Interviewer: Let's put the two sequences down first. The target is a sensory transduction regulator from Thermaceae, possibly one domain of it: MILNQVQPFNRSMLQEVLDTFDLHYLVDKDGDFVVLMRQEGLSGLAILHFVVSGVQGEVFSIVAQVENLPPFPEQELLEKANAWNAGYRWPRAFVKGGRVYLDFHLDLEAGIHPGLLRDMVGRVVAGVGQFVAWMEGKDLGGLFLQLLGSFNSAEESLEC
The binder is a 79-residue minibinder, and it starts as: MVDLSELAKKSFEEVKEVAEELGYDEDEELIFFGLIIFDMPEGDENLEEIEEYMEENGVDVEALKSSLSGIFDDIKRRR

The predicted pose of the binder on its target:
């Protein structure tokens, strides 16, 4: 039945997906969503924007803006972003104006299964958290990273 | 669900109460205020009060607004 659940993507589907997480989200003037995320023991604060764009609302983007990191020279930020991108599939890290961001984008013209969208959202959110911890020199545990490798994939992924 | 454009119409006391209900820590609260004032009209008395509070707590308000504005514009222009 999963193959029969591909649905058109829109803000309503995205909101329903966000409602499945234990997250407080804000809605901006365009109807897009914003989540403020601070992990216990970390200084860094991530501002995650969940954006629907495109002529038909078919483009889904997550863009995270990271604040309160330790002060890094821009060259060091660039090196860390590149190292992250070399080691991880999602989200992408980049540096702009001396600040670090992460992003993830999907073109959803053909729709998407809501369960797949949820899995991808959860993976990206977890990845942002891991990035902040990594930037602060905090390993949230190698075992913890293994568990998060299937963040939205139920316990079955952990048992692989 | 919290609508930022509706919050932009409220008093500082009301906005601060919402931040407390959401459980934001002090740094999260300041970012939250930045998201709200982004859409507030120039000359609004509540805007001035919120900005003053943020500055009293060490926030460079113009830098934060610039940072938030830049990322929104980049995302929206990719459409």
């Amino acid at each position: 039945m999963i193959l029969n659940q591909v649905q058109p993507f829109n803000r309503s589907m995205l909101q329903e997906v966000l409602d499945t997480f234990d997250l407080h989200y804000l809605v901006d003037k365009d109807g897009d969503f914003v989540v403020l995320m601070r992990q216990e023991g970390l200084s860094g604060l991530a501002i995650l924007h969940f954006v629907v764009s495109g002529v038909q609302g078919e483009v889904f983007s997550i863009v995270a803006q990271v604040e309160n990191l330790p002060p890094f020279p821009e060259q060091e930020l660039l090196e860390k972003a590149n190292a992250w991108n070399a080691g991880y599939r999602w989200p992408r890290a980049f540096v702009k104006g001396g600040r670090v961001y992460l992003d993830f984008h999907l073109d959803l013209e053909a729709g998407i299964h809501p369960g797949l969208l949820r899995d991808m959202v959860g993976r990206v959110v977890a990845g942002v958290g891991q990035f902040v911890a990594w930037m602060e020199g905090k390993d949230l545990g190698g075992l913890f990273l293994q568990l998060l490798g299937s963040f939205n994939s139920a316990e079955e992924s952990l048992e692989c | 669900m919290v609508d930022l454009s509706e919050l932009a119409k409220k008093s500082f006391e009301e906005v601060k109460e919402v931040a407390e209900e959401l459980g934001y820590d002090e740094d999260e609260e300041l970012i939250f205020f930045g998201l709200i004032i982004f859409d507030m009209p120039e000359g609004d008395e509540n805007l001035e009060e919120i900005e003053e509070y943020m500055e009293e707590n060490g926030v460079d308000v113009e830098a934060l607004k610039s940072s938030l504005s830049g990322i929104f514009d980049d995302i929206k222009r990719r459409r």
What does the site look like?

Designer: It is mostly a face of β-strands. The middle is largely greasy, with the target's Leu36, Leu45, Ile47, His49, Val51 and Val63. Charges surround it: acids at Asp28, Asp30, Asp32 and Glu67, bases at Lys29, Arg38, Lys96 and Arg99. The binder's first residues run beside the target's Leu26 to Asp28, and its helices 3 and 5 cover much of the rest. Everything we say here about binding, structures and outcomes alike, comes from computed models and not from measurement.

Interviewer: First step, two edits: leucine 22 to phenylalanine and lysine 76 to arginine. Leu22, in helix 2, rests on the target's His24. Lys76, in helix 5, forms salt bridges with the target's Asp30 and Asp32. Classify the effect on interface affinity: enhancing, neutral, or detrimental?

Designer: Neutral, by prediction, so the starting design stays the parent. Phe22 keeps His24 and reaches the target's Leu26, while Arg76 holds Asp30 but loses Asp32. Both edits preserve the character of the side chain, greasy for greasy and positive for positive, which probably explains the small effect.

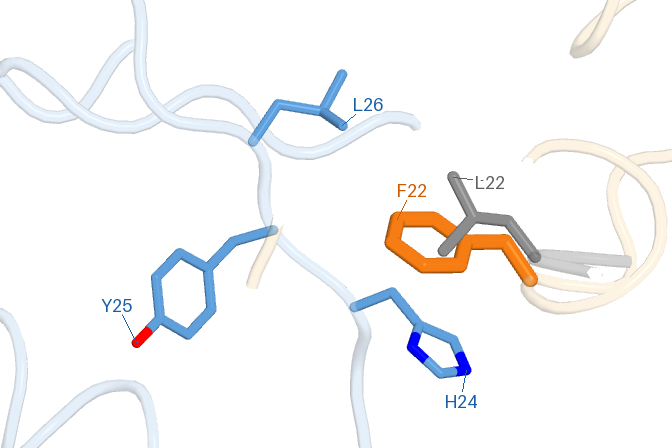
Leucine 22 to phenylalanine beside the target's His24, Tyr25 and Leu26, with the old side chain gray, the new one orange and the target's residues blue. These views use one predicted model apiece and draw its polar contacts as dashes; the text counts only contacts that most of the models share.

Interviewer: Next step: tyrosine 24 to tryptophan, with serine 67 to aspartate. Tyr24 sits in a loop against the target's Leu36. Ser67, in helix 5, hydrogen-bonds to the target's Gln65 and touches its Arg99. Quick sanity check: gain, loss, or wash?

Designer: Loss, and a large one in the predictions. The parent is unchanged. Trp24 keeps Leu36 and adds Leu26. Asp67 gains a salt bridge with Arg99, but it also sits close to the target's Glu67. Repulsion between those two acids may contribute, though the paired edits can't be separated.

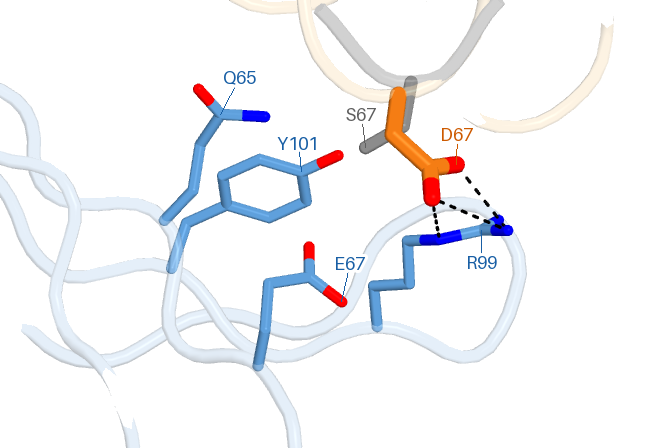
Serine 67 to aspartate, near the target's Gln65, Glu67, Arg99 and Tyr101.

Interviewer: Now glycine 70 to alanine and phenylalanine 72 to tyrosine, both in helix 5. Gly70 has no steady contact with the target, and Phe72 lies against the target's His49. Describe the binding consequence.

Designer: Improvement, as predicted, and both edits are carried into the new parent. Tyr72 still covers His49, and it now touches the target's Asp28 and hydrogen-bonds to it. A likely reason is that the added hydroxyl gives the ring a polar partner without giving up its greasy face. Ala70 touches nothing, but its share in the result is unknown.

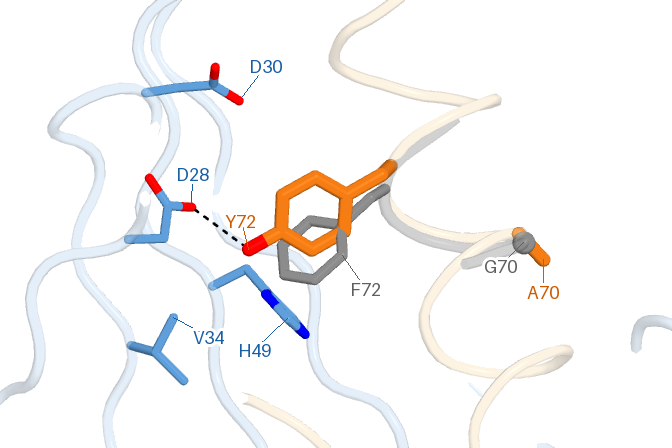
Phenylalanine 72 to tyrosine and glycine 70 to alanine, with the target's Asp28, Asp30, Val34 and His49.

Interviewer: A single edit this time: arginine 78 to tyrosine, in the loop at the binder's tail. In the current parent, Arg78 has no steady contact with the target. Assume the edit were introduced. Is binding to the target predicted to drop?

Designer: No, it's predicted to rise, and Tyr78 joins the parent. The contacts don't say why: Tyr78 has no steady target contact either, and the binder's Leu35 even loses its touch on the target's Val34.

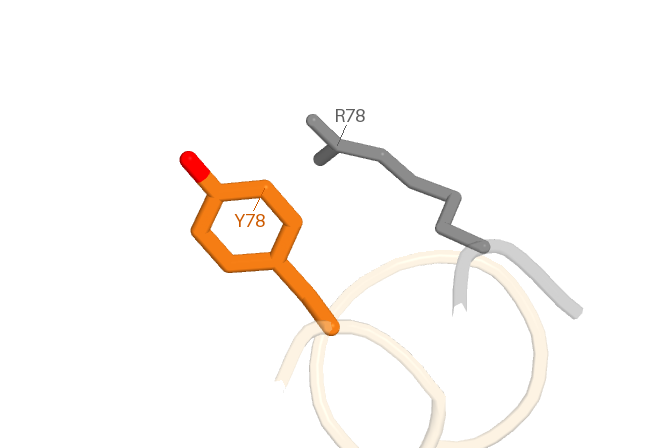
Arginine 78 to tyrosine, with the old binder laid onto the new pose and no target residue close enough to be drawn.

Interviewer: On that parent, aspartate 25 to tryptophan and arginine 77 to lysine. Asp25, in a loop, makes a salt bridge with the target's Arg38. Arg77, in helix 5, has no steady contact. Classify the effect: enhancing, neutral, or detrimental?

Designer: Neutral, according to the models, and the parent stays. Trp25 gives up the salt bridge but packs on Arg38, and its backbone hydrogen-bonds to the same residue. A broad aromatic side chain can sit well against arginine, which may make up for the lost charge. Lys77 still touches nothing.

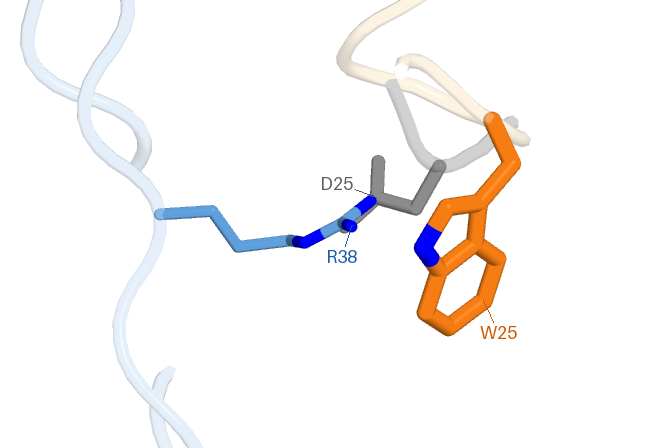
Aspartate 25 to tryptophan at the target's Arg38.

Interviewer: Next, aspartate 3 to valine and aspartate 74 to proline. Asp3, in the opening loop, only grazes the target's Val27. Asp74, in helix 5, is just as loosely placed near the target's Lys96. Gain, loss, or wash?

Designer: Loss, on the predictions, so neither edit is kept. Val3 still only grazes Val27, while Pro74 now rests on the target's Phe94. Proline fits poorly inside a helix, so strain in helix 5 is a plausible cause, though Val3 came along too.

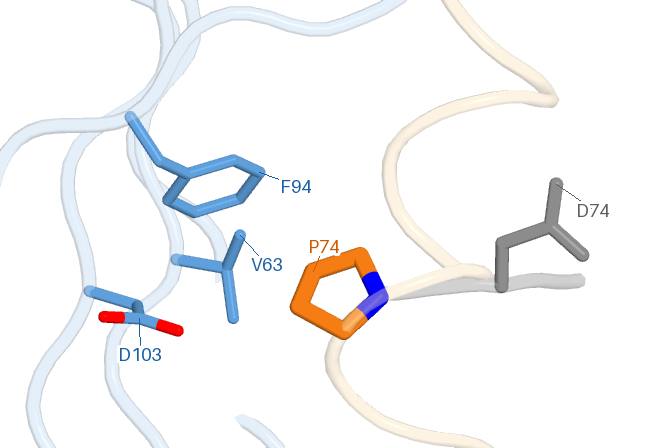
Aspartate 74 to proline, with the old binder laid onto the new pose and the target's Val63, Phe94 and Asp103 drawn.

Interviewer: Leucine 4 to tryptophan with phenylalanine 32 to asparagine. Leu4, in helix 1, packs on the target's Leu26, Val27 and Asp28 and pairs backbone to backbone with Val27. Phe32, in helix 3, covers Leu26. The binding consequence?

Designer: Decline, and a large one by prediction. The parent stands. Trp4 keeps the backbone pairing and Asp28 but no longer packs on Leu26 or Val27. Asn32 still touches Leu26. Elsewhere, the binder's Leu22, Tyr24 and Glu28 each lose a contact. Greasy cover over Leu26 has probably been weakened, but the blame can't be divided between the two edits.

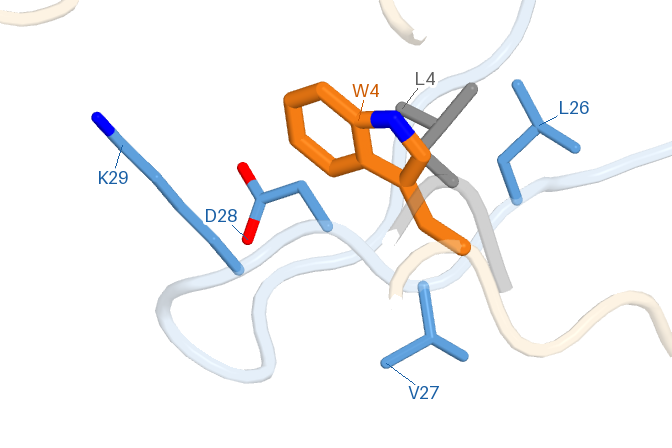
Leucine 4 to tryptophan, near the target's Leu26, Val27, Asp28 and Lys29.

Interviewer: Isoleucine 75 to serine, alone. Ile75 is in helix 5 and packs on the target's Val63. Assume it were introduced. Is binding to the target predicted to drop?

Designer: Yes, predicted to drop, so Ile75 remains. Ser75 still touches Val63, and Leu35 picks up contacts with the target's Val34 and Leu36. But serine is small and polar, and it likely offers Val63 much less greasy surface.

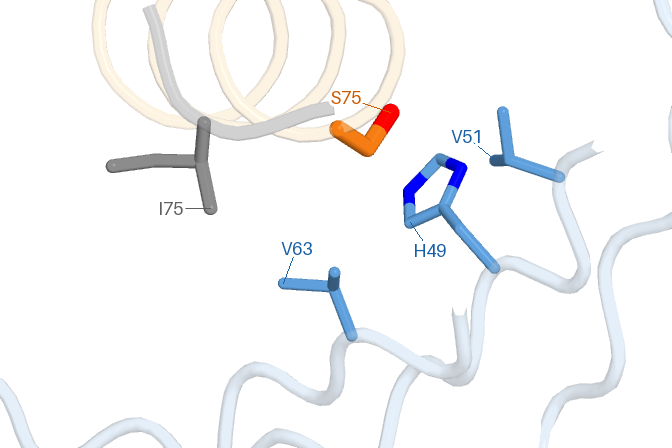
Isoleucine 75 to serine, with the old binder laid onto the new pose and the target's His49, Val51 and Val63 drawn.

Interviewer: Methionine 1 to serine and lysine 76 to phenylalanine. Met1, at the start of the opening loop, packs on the target's Val27. Lys76 holds a salt bridge with the target's Asp30. Enhancing, neutral, or detrimental?

Designer: Detrimental, in the models' view, and the parent is unchanged. Ser1 shifts to the target's Tyr25, and Phe76 finds no steady contact. Losing a positive charge beside the target's acids is a reasonable suspect, but Ser1 changed as well.

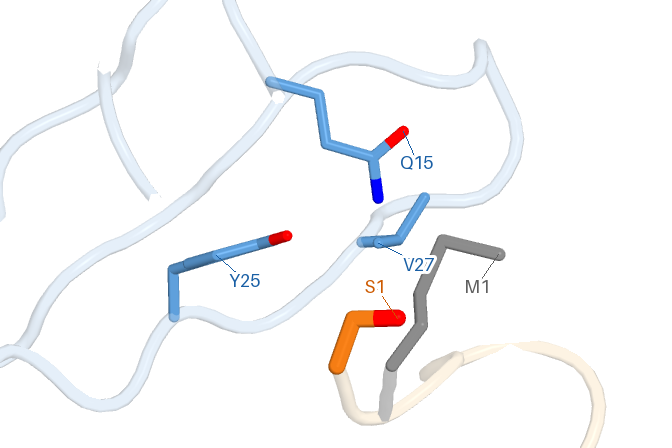
Methionine 1 to serine, with the target's Gln15, Tyr25 and Val27.

Interviewer: Two more in helix 5: leucine 64 to glutamine and tyrosine 72 to aspartate. Leu64 just brushes the target's Glu67. Tyr72 is the residue brought in earlier, touching Asp28 and His49 and hydrogen-bonding to Asp28. Gain, loss, or wash?

Designer: Loss, as predicted, and Tyr72 stays in the parent. Gln64 has no steady contact. Asp72 loses both of the tyrosine's partners and ends up near the target's Asp30. An acid facing acids should be repelled, which may be much of the story, although Gln64 is mixed in.

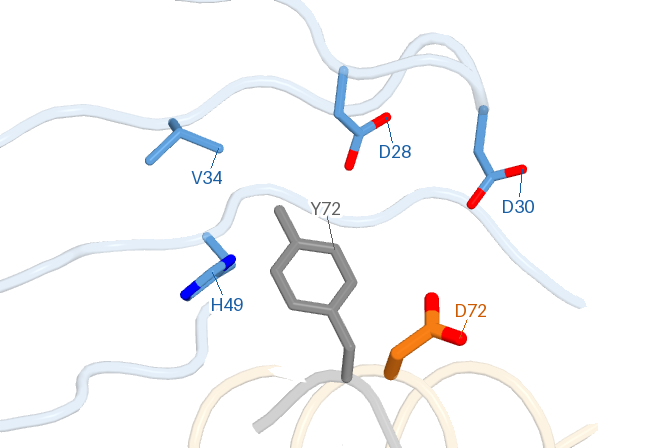
Tyrosine 72 to aspartate, among the target's Asp28, Asp30, Val34 and His49.

Interviewer: Serine 66 to aspartate and isoleucine 71 to phenylalanine, again in helix 5. Ser66 only grazes the target's Arg99. Ile71 packs on the target's His49, Val63, Gln65 and Tyr101. A verdict on the binding consequence?

Designer: Improvement, by prediction, and both edits enter the parent. Phe71 touches the same four residues, and Asp66 still only grazes Arg99. The larger, aromatic Phe71 may fill that pocket more fully, but no step tests the two edits apart.

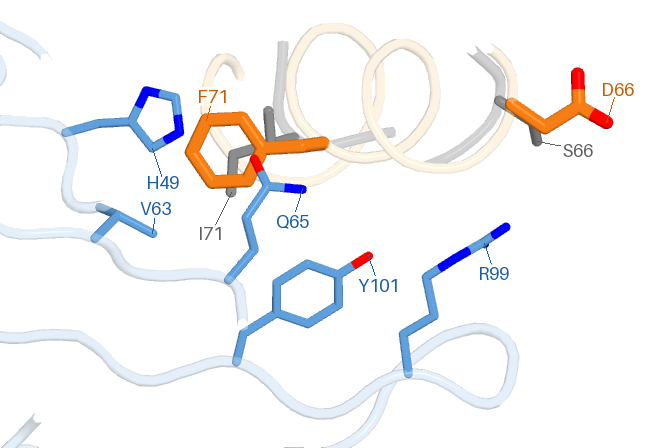
Isoleucine 71 to phenylalanine and serine 66 to aspartate, near the target's His49, Val63, Gln65, Arg99 and Tyr101.

Interviewer: From this parent, glutamate 28 to methionine and leucine 68 to methionine. Glu28, in helix 3, packs on the target's Arg38 and Leu45. Leu68, in helix 5, lightly touches its Ile47 and Gln65. Assume both were introduced. Is binding predicted to drop?

Designer: Yes, predicted to drop, so the parent holds. Met28 keeps both neighbors and adds the target's Leu36, while Met68 loses its light touches. Removing a negative charge beside Arg38 could outweigh the extra greasy contact, but the two edits can't be told apart.

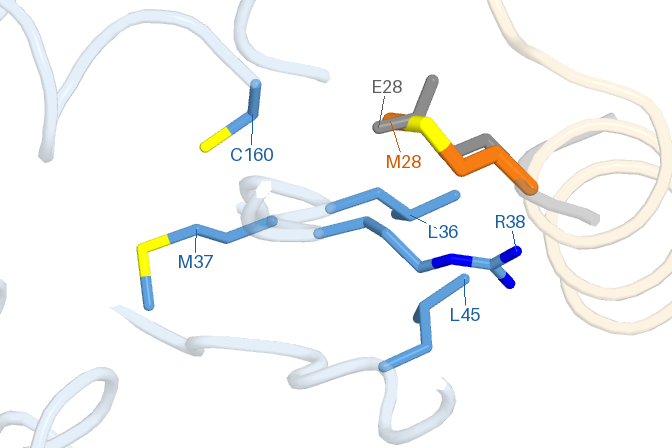
Glutamate 28 to methionine, with the target's Leu36, Met37, Arg38, Leu45 and Cys160.

Interviewer: Isoleucine 75 to serine returns, now on the newer parent, where Ile75 packs on the target's Phe94, Lys96 and Tyr101. Enhancing, neutral, or detrimental?

Designer: Detrimental, the predictions say again, and Ile75 stays. Ser75 loses all three neighbors and touches Val63 instead. The same explanation fits both backgrounds: serine is too small and polar to replace isoleucine's greasy bulk.

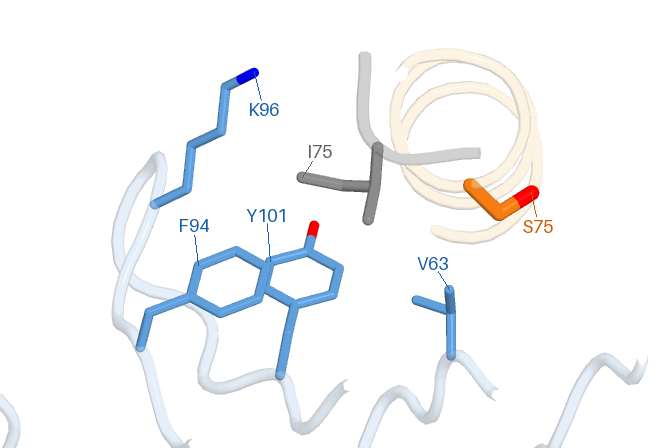
Isoleucine 75 to serine in the newer parent, near the target's Val63, Phe94, Lys96 and Tyr101.

Interviewer: Leucine 22 to tyrosine, on its own. Leu22 packs on the target's His24, and its backbone hydrogen-bonds there too. Gain, loss, or wash?

Designer: Wash, as far as the models can tell, so leucine stays. Tyr22 keeps both interactions with His24, adds contacts with the target's Tyr25 and Leu26, and its side chain hydrogen-bonds to the backbone of Tyr25. The contacts don't explain why all that brings no predicted gain.

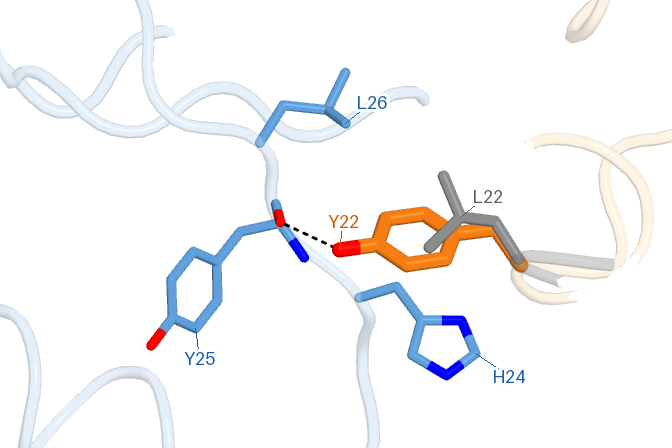
Leucine 22 to tyrosine beside the target's His24, Tyr25 and Leu26.

Interviewer: Valine 2 to isoleucine and isoleucine 31 to arginine. Val2, in the opening loop, packs on the target's Leu26 and pairs with the backbone of Val27. Ile31, in helix 3, packs on the target's Leu36, Leu45, Ile47 and Glu67. The consequence?

Designer: Decline, in prediction, and neither edit is kept. Ile2 preserves Val2's contacts. Arg31 gains a salt bridge with Glu67 and a hydrogen bond to Gln65, but it loses Leu36. Putting a charge among greasy residues probably costs more than the new polar partners return.

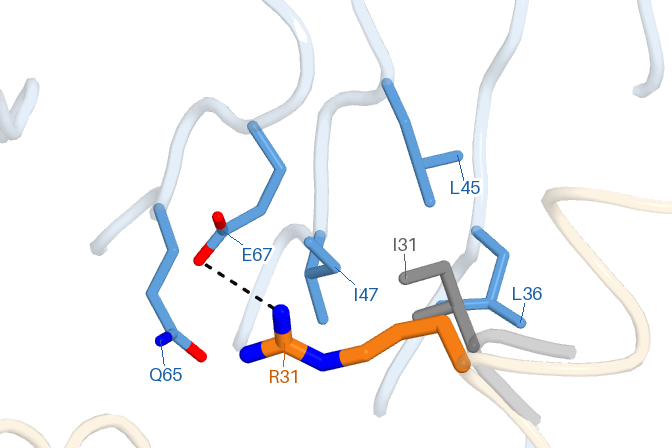
Isoleucine 31 to arginine, with the target's Leu36, Leu45, Ile47, Gln65 and Glu67.

Interviewer: Aspartate 27 to glutamate. Asp27, in helix 3, packs on the target's Arg38 and forms a salt bridge with it. Assume the edit were introduced. Is binding to the target predicted to drop?

Designer: No, predicted to stay level, and aspartate remains in the parent. Glu27 still packs on Arg38, though the salt bridge is no longer seen. The negative charge remains nearby, which may be why little changes.

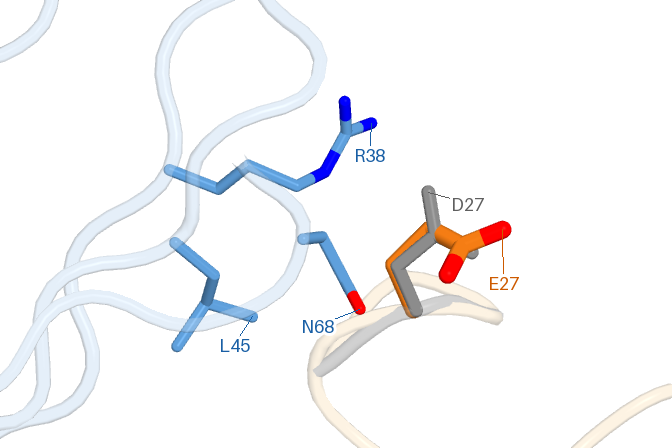
Aspartate 27 to glutamate, near the target's Arg38, Leu45 and Asn68.

Interviewer: Aspartate 3 to threonine, by itself. Asp3 barely meets the target's Val27. Classify it: enhancing, neutral, or detrimental?

Designer: Neutral, by prediction, and the parent keeps Asp3. Thr3 packs more firmly on Val27, but the binder's Phe71 loses its contact with the target's Tyr101. Those two changes may offset each other.

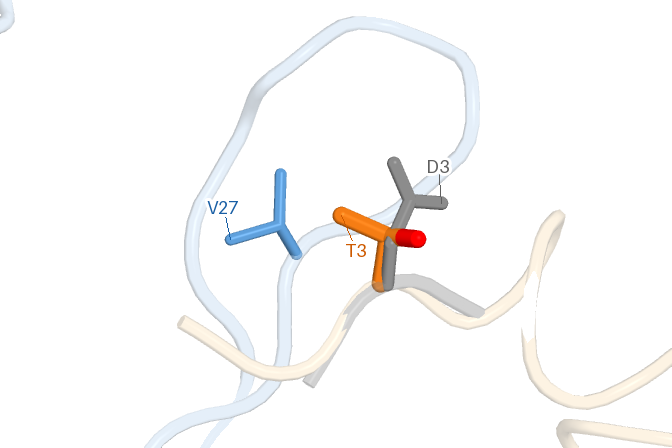
Aspartate 3 to threonine at the target's Val27.

Interviewer: So where does the design end up?

Designer: The best design is the last parent, with five edits: Ser66 to Asp, Gly70 to Ala, Ile71 to Phe, Phe72 to Tyr and Arg78 to Tyr. It is predicted to bind far better than the start, and the models are confident of its pose. Whether it really binds is unknown. Its sequence is: MVDLSELAKKSFEEVKEVAEELGYDEDEELIFFGLIIFDMPEGDENLEEIEEYMEENGVDVEALKDSLSAFYDDIKRYR

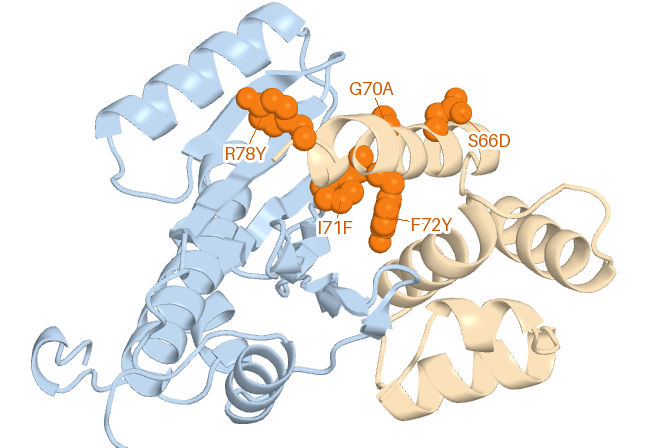
The whole final complex, target pale blue and binder pale orange, with the side chains that differ from the start shown as orange spheres.

Interviewer: What does this target want from a binder?

Designer: The predictions favor a greasy helix 5 with polar touches at its rim. Position 75 needs greasy bulk; serine fails there twice, alone each time. Position 71 suits a large greasy side chain, with phenylalanine favored over isoleucine, though that edit came with Asp66. Position 72 favors tyrosine, which covers His49 and bonds to Asp28; aspartate there looks poor, with a second edit present in both comparisons. At 76, keep a positive charge facing the target's acids: arginine passes, while phenylalanine falls in a mixed step.

In helix 3, position 31 should probably stay greasy. Near Arg38, acids at 27 and 28 are sensible, and position 25 seems to tolerate either aspartate or tryptophan. Along the opening stretch, keep Leu4 and its backbone pairing with Val27, and keep Phe32 over Leu26, since changing the two together is costly. Positions 3 and 22 look forgiving.

Avoid acids close to the target's own acids, proline within helix 5, and charge in the greasy middle, remembering that each of those warnings rests on paired edits. And treat Tyr78 as a predicted gain that still lacks an explanation.